How does a small helical binder hold on to a surface that mixes proline rings and other nonpolar side chains with charged residues and exposed backbone? This site asks a binder to cover the greasy patches without leaving polar groups stranded. It belongs to an MD-2-related lipid-recognition domain-containing protein from fruit flies of the melanogaster group.

Target sequence: MGAITKGLVLFLALFFVSDQYQINASKFKFTNFVCDSVNPSWIEVHQCRLKAIRRDKTILNFNGSLLQTARKGRLHGEMFKKASGWKPWLYNVTVDACRFVRKPYVPVAILVFNMFKDNSNFNHPCPYSGPVYVMGVHVFPETIPVPLPSGEYLILIKWYVASYRNLSSELIISTGIYFSFDE

Starting minibinder, 65 residues: QQEKRLKQMMKGIKIIKDDYKDWKDDDDDDDDDDDDDDEKELEDDEEFKEILAEYLGIMIKILKQ

In silico complex, binder last:
Amino acid sequence: MGAITKGLVLFLALFFVSDQYQINASKFKFTNFVCDSVNPSWIEVHQCRLKAIRRDKTILNFNGSLLQTARKGRLHGEMFKKASGWKPWLYNVTVDACRFVRKPYVPVAILVFNMFKDNSNFNHPCPYSGPVYVMGVHVFPETIPVPLPSGEYLILIKWYVASYRNLSSELIISTGIYFSFDE
Amino acid sequence: QQEKRLKQMMKGIKIIKDDYKDWKDDDDDDDDDDDDDDEKELEDDEEFKEILAEYLGIMIKILKQ
Repeated sequence: MGAITKGLVLFLALFFVSDQYQINASKFKFTNFVCDSVNPSWIEVHQCRLKAIRRDKTILNFNGSLLQTARKGRLHGEMFKKASGWKPWLYNVTVDACRFVRKPYVPVAILVFNMFKDNSNFNHPCPYSGPVYVMGVHVFPETIPVPLPSGEYLILIKWYVASYRNLSSELIISTGIYFSFDE
Repeated sequence: QQEKRLKQMMKGIKIIKDDYKDWKDDDDDDDDDDDDDDEKELEDDEEFKEILAEYLGIMIKILKQ
């Protein structure tokens, strides 16, 4: 049990620790955030931007006002992954927003909303009016509950609302959330 | 690698289950409610099973690409 054996054990231990550190080094970063208020009689956007807190932390801020009362809501979500352009990736969903906040029924929407609902004031039952915001959102990579491949992604959400349930919903805003993920 | 994927899957299942249970139990929680009864009820809940199956299908699609 000479000095050579002790050196080998120490070397293997350092090698093992290095492997574990690499496994835990996933990274998530918002890269762009765009909002298109299609119907300004329904929603006024006060803030739609990313804020760099430091090199490894970018937060997402949205602040707007509903100018009418939404008693009915529908969202259409689509995810894209960058390749030779933005290509549809994995899923395309339509969600009844008022039903969803009362009783969750779309798993992808559950997982996405869970990432930011505590930073928002729209985690309560319909109806909605006045201020709507999501402030200070940061995603910790270890909290992502799907095995995302490394790459650049876009989540595009179109928001449809109506004042009364018997009316057809209208598109009022489109939000695009861009992010990069490294495994 | 497989251990990381399993942990992610179990985390997603837990989030979905907990969120679904919260809505079922919105008038609950005062006393001695048995969480085991809730688990058995979820096993018989067709809507919950459909939600879970859809999530697992998404996981499989990601892993197969």

The binder meets the target mainly through its first and third helices. Every structure and every effect on binding described here comes from computation rather than experiment. Each candidate is made from the running best, initially the starting design, and compared with it. Residues belong to the binder unless marked as the target's.

## Candidate 1

What does p.Trp23Tyr do in helix 1?

Result: The ranking stays about level, and the mutation is not kept. Trp23 lies against target Val101, Arg102, Lys103 and Pro104, and the smaller tyrosine reaches all but Val101. Elsewhere, Lys4 loses its hydrogen bond to target Ser26. Either aromatic ring appears adequate here.

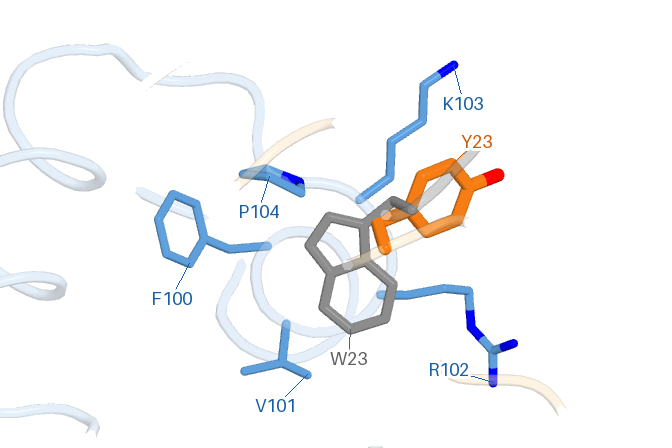
The p.Trp23Tyr mutation, with the old side chain gray, the new one orange and target Phe100 through Pro104 blue. In every panel, a dashed line is a polar contact in that particular model; some don't hold up in repeat predictions, and the text doesn't count them.

## Candidate 2

What if p.Trp23Tyr comes with p.Met59Gln and p.Leu63Phe in helix 3?

Result: This candidate ranks far lower. Met59 originally covers target Val146 and Pro147, and Leu63 also meets that proline, but the variant cannot be placed reliably. Since Tyr23 alone is tolerated, added polarity at 59 or bulk at 63 is the likelier cause.

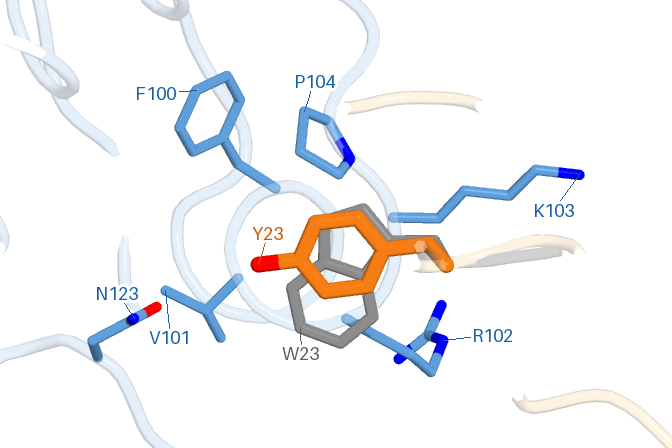
The p.Trp23Tyr mutation beside target Phe100 through Pro104 and Asn123.

## Candidate 3

How does p.Arg5Tyr fare near the start of helix 1?

Result: Predicted affinity is essentially unchanged, so Arg5 stays. The arginine only grazes target Pro147, whereas tyrosine rests against it. Lys4 again loses its hydrogen bond to target Ser26, which may offset the added packing.

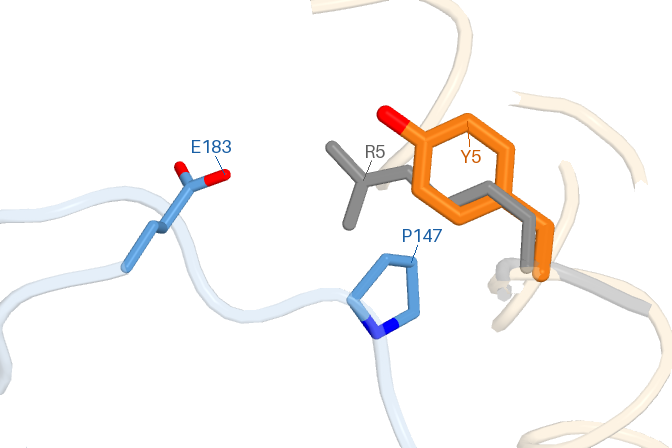
The p.Arg5Tyr mutation near target Pro147 and Glu183.

## Candidate 4

What follows from p.Lys4Arg in helix 1 with p.Glu54Phe and p.Leu63Arg in helix 3?

Result: The combination is a poorer predicted binder. In the running best, Lys4 hydrogen-bonds to target Ser26, while Glu54 and Leu63 touch target Pro107 and Pro147, respectively. The variant has no dependable modelled position. A charge in place of the nonpolar Leu63 may be costly, but no mutation is isolated.

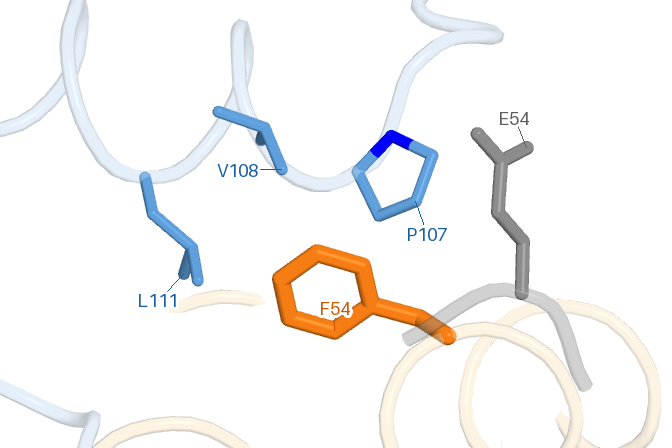
The p.Glu54Phe mutation, overlaid on the earlier pose, with target Pro107, Val108 and Leu111.

## Candidate 5

How do p.Ile16Val in helix 1 and p.Ile51Thr and p.Leu63Gln in helix 3 act together?

Result: Predicted affinity decreases sharply, and no convincing complex emerges. Ile16 originally brushes target Pro107, Ile110 and Leu111, Ile51 sits against target Tyr105 and Pro107, and Leu63 meets target Pro147. Each replacement removes nonpolar surface, which plausibly weakens packing along both helices.

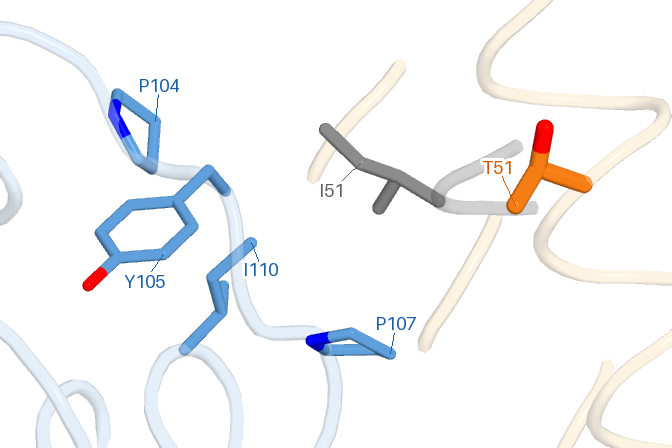
The p.Ile51Thr mutation, overlaid on the earlier pose, with target Pro104, Tyr105, Pro107 and Ile110.

## Candidate 6

What does p.Ile51Thr do by itself?

Result: It ranks lower, and its placement is uncertain. Threonine keeps isoleucine's branching but is shorter and carries a hydroxyl, probably a poor match for the rings of target Tyr105 and Pro107. The drop is smaller than in candidate 5, suggesting that the other mutations there add to the cost.

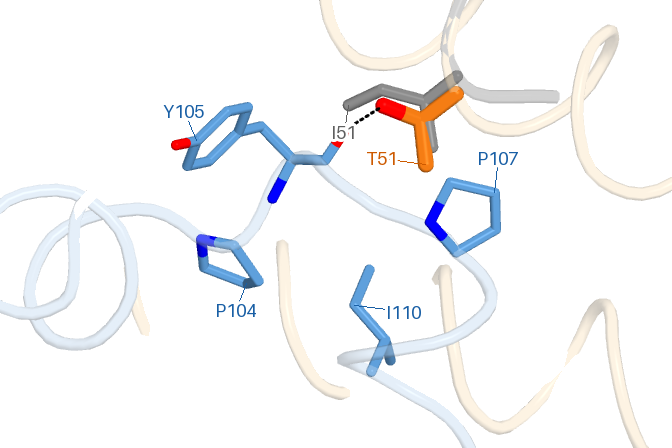
The p.Ile51Thr mutation among target Pro104, Tyr105, Pro107 and Ile110.

## Candidate 7

What happens with p.Gln8Arg in helix 1?

Result: Predicted affinity increases greatly, and this becomes the running best. Gln8 hydrogen-bonds to the backbone of target Val146 and touches target Pro147. Arg8 instead bonds to target Ser26 and the backbone of target Pro141 and Ile144, while lying along target Val146 and Pro147. Its long stem and hydrogen-donating tip seem well suited to a loop offering both nonpolar surface and carbonyl oxygens.

Elsewhere, Lys4 switches from target Ser26 to the backbone of target Asn24, and Glu54 gains a hydrogen bond to target Tyr91. Trp23 and Ile58 lose packing against target Arg102 and Val108, respectively.

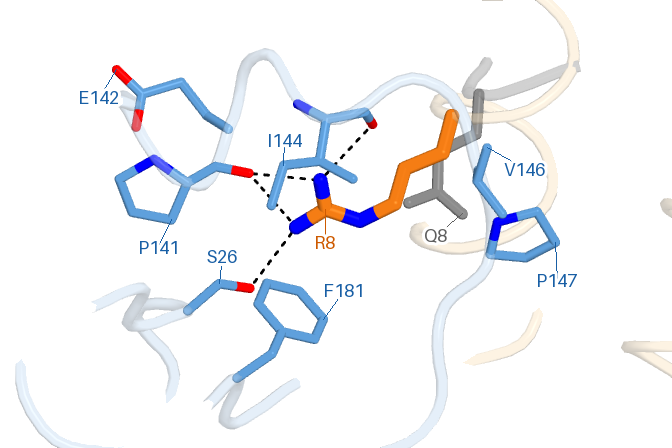
The p.Gln8Arg mutation with target Ser26, Pro141, Ile144, Val146 and Pro147.

## Candidate 8

With Arg8 in place, what is the effect of p.Ile16Tyr?

Result: The design ranks far worse and has no trustworthy docked arrangement. In the running best, Ile16 in helix 1 rests on target Leu111. Tyrosine may be too large or too polar for that spot against the target's helix.

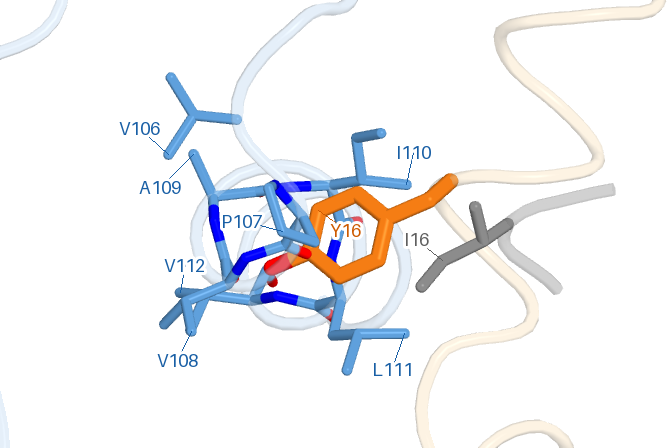
The p.Ile16Tyr mutation, overlaid on the earlier pose, beside target Val106 through Val112.

## Candidate 9

What comes of combining p.Lys11Ala, p.Asp19Pro and p.Glu54Leu?

Result: This is a much poorer predicted binder, with an unresolved binding geometry. Beforehand, Lys11 touches target Thr143, Asp19 forms a salt bridge with target Lys117, and Glu54 hydrogen-bonds to target Tyr91. The replacements cannot make those polar links, and proline may distort helix 1, but their separate effects are unknown.

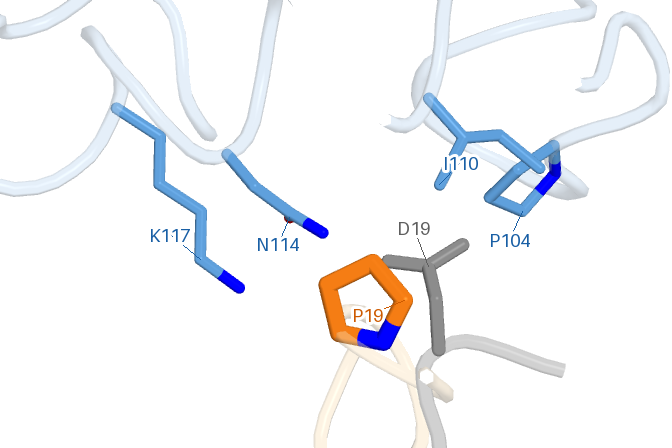
The p.Asp19Pro mutation near target Pro104, Ile110, Asn114 and Lys117.

## Candidate 10

How does the design respond to p.Tyr20Glu in helix 1?

Result: It ranks far lower and cannot be positioned with confidence. Tyr20 makes only glancing contact with target Lys103, so the contacts do not explain the drop. The ring may support the binder's own fold, or another negative charge may be unwelcome in this acidic stretch.

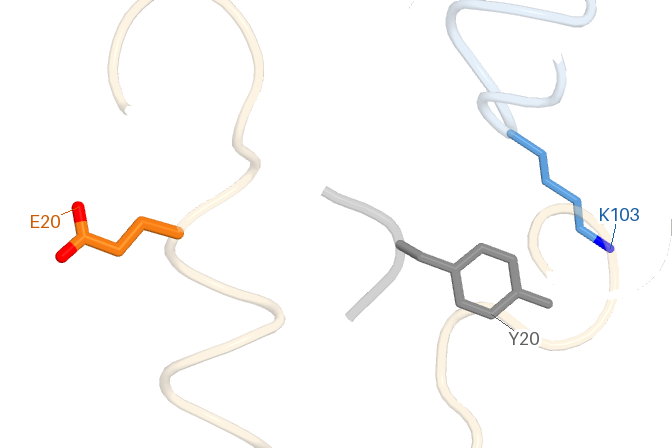
The p.Tyr20Glu mutation, overlaid on the earlier pose, next to target Lys103.

## Candidate 11

What does the charge reversal p.Arg5Glu do?

Result: The ranking hardly moves, and the running best stands. Position 5 keeps touching target Pro147 but loses its salt bridge to target Glu183. Arg8 picks up that partner, perhaps compensating. Hydrogen bonds from Trp23 to the target Arg102 backbone and from Glu54 to target Tyr91 also disappear.

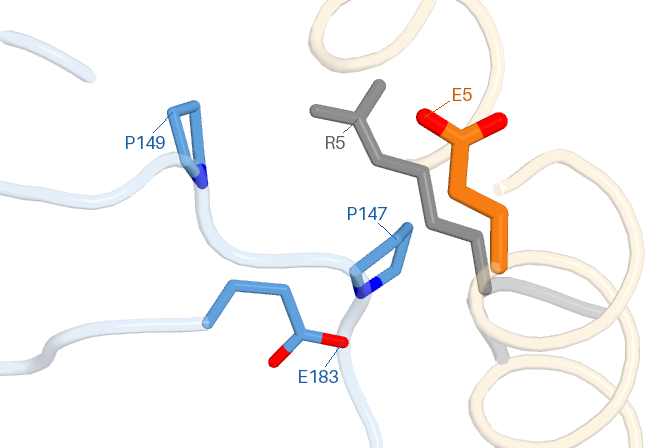
The p.Arg5Glu mutation with target Pro147, Pro149 and Glu183.

## Candidate 12

What if helix 1 takes p.Lys11Leu, p.Asp19Ser and p.Trp23Tyr together?

Result: The candidate ranks higher, and all three mutations carry forward. Leu11 keeps lysine's contact with target Thr143 and also reaches target Pro145, a natural partner for a nonpolar side chain. Ser19 gives up the salt bridge to target Lys117 and most of the packing against target Pro104 and Ile110. Tyr23 covers target Arg102 through Pro104 and hydrogen-bonds to target Asn123, replacing tryptophan's bond to the target Arg102 backbone.

Ile16 and Y20's ring settle against target Ile110 and Lys103, respectively, while Arg8 leaves target Pro147. The added packing may outweigh the lost salt bridge, though no single mutation can take the credit.

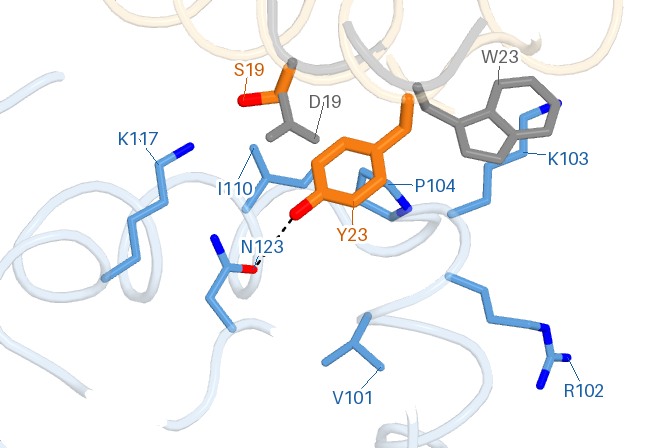
The p.Trp23Tyr and p.Asp19Ser mutations with target Val101 through Pro104, Ile110, Lys117 and Asn123.

## Candidate 13

Where do p.Arg5Lys, p.Tyr20Phe and p.Ile51Val leave the design?

Result: Predicted affinity is about the same, and none is kept. Lys5 stays on target Pro147 while the salt bridge to target Glu183 passes to Arg8. Phe20 leaves target Lys103, which pairs with Asp44, and Ile16 loses its packing against target Ile110 and Leu111. Val51 still meets target Tyr105 and Pro107. Because valine resembles threonine in size, polarity seems the likelier problem in candidate 6, although the backgrounds differ.

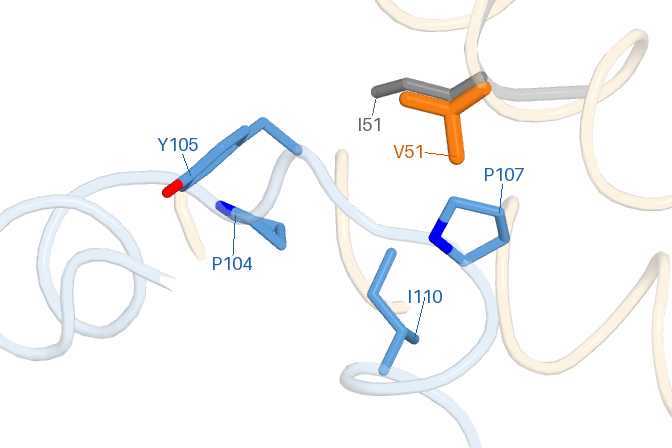
The p.Ile51Val mutation among target Pro104, Tyr105, Pro107 and Ile110.

## Candidate 14

How does p.Gln1His at the chain's start fare with p.Arg8Leu and p.Gly12Trp in helix 1?

Result: Predicted affinity decreases steeply, leaving no reliable model of the complex. In the running best, Gln1 hydrogen-bonds to target Glu183, and Gly12 skims target Leu111 and Pro145. Leucine cannot reproduce the hydrogen bonds of Arg8, and tryptophan may not fit where glycine sits. Either could contribute.

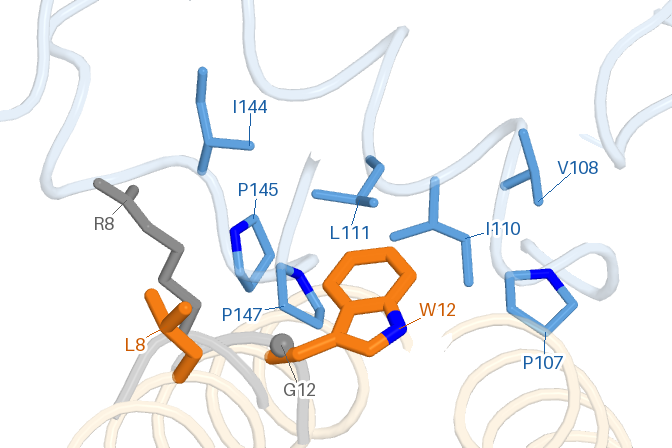
The p.Arg8Leu and p.Gly12Trp mutations near target Pro107, Leu111, Ile144, Pro145 and Pro147.

## Candidate 15

What happens when p.Arg8Leu accompanies p.Ile15Leu and p.Glu54Asp?

Result: This candidate ranks far worse. Leu8 touches target Pro145 and Pro147 but lacks arginine's hydrogen bonds. Leu15 keeps target Leu111 and Pro145 but loses target Asn114, and the shorter Asp54 stays on target Pro107 without bonding to target Tyr91. Lys4 and Arg5 also lose their contacts. Both candidates containing Leu8 fall heavily, which points to the loss of Arg8 without isolating it.

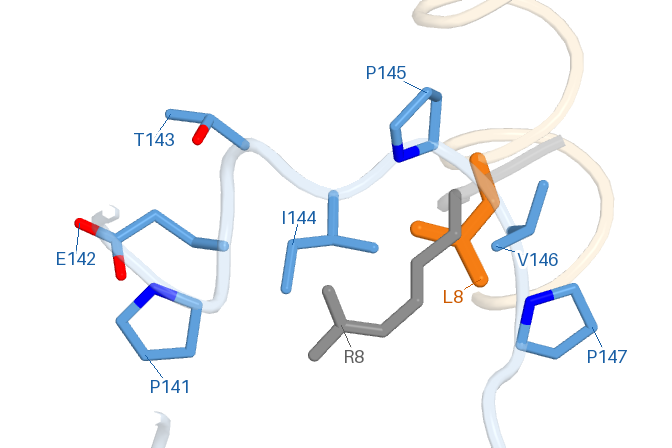
The p.Arg8Leu mutation beside target Pro141 through Pro147.

## What does this target want from a binder?

The best design overall is candidate 12, which carries p.Gln8Arg, p.Lys11Leu, p.Asp19Ser and p.Trp23Tyr. It ranks far higher than the start, and its interface is confidently predicted.

Final sequence: QQEKRLKRMMLGIKIIKDSYKDYKDDDDDDDDDDDDDDEKELEDDEEFKEILAEYLGIMIKILKQ

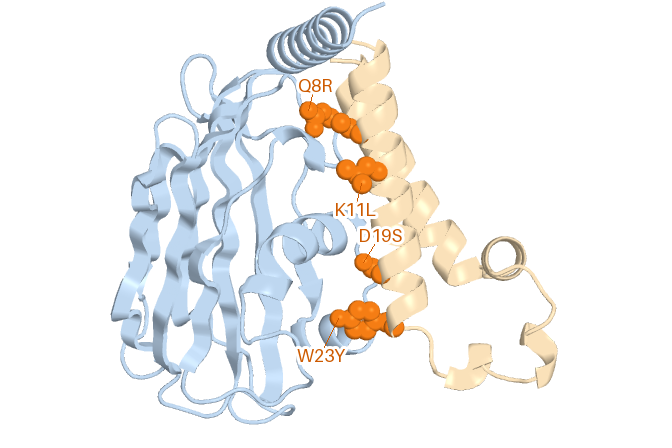
The final complex, with the target pale blue, the binder pale orange and side chains that differ from the start as orange spheres.

The predictions most clearly favor arginine at position 8, donating hydrogen bonds to the target's loop backbone. Around it they favor nonpolar cover: Leu11, Ile15 and Ile16 over target Pro145, Leu111 and Ile110; isoleucine or valine at 51 beside target Tyr105 and Pro107; and Met59 and Leu63 at target Pro147. Tyr55, Ile58 and Ile62 extend that modelled surface, though they are never varied. Aromatic rings suit positions 20 and 23, while position 5 tolerates varied chemistry and the salt bridge at 19 appears dispensable.

The predictions disfavor tyrosine at 16, glutamate at 20 and threonine at 51. On the weaker evidence of combined mutations, they also argue against leucine at 8, bulk at 12, proline at 19 and polar side chains at 59 or 63.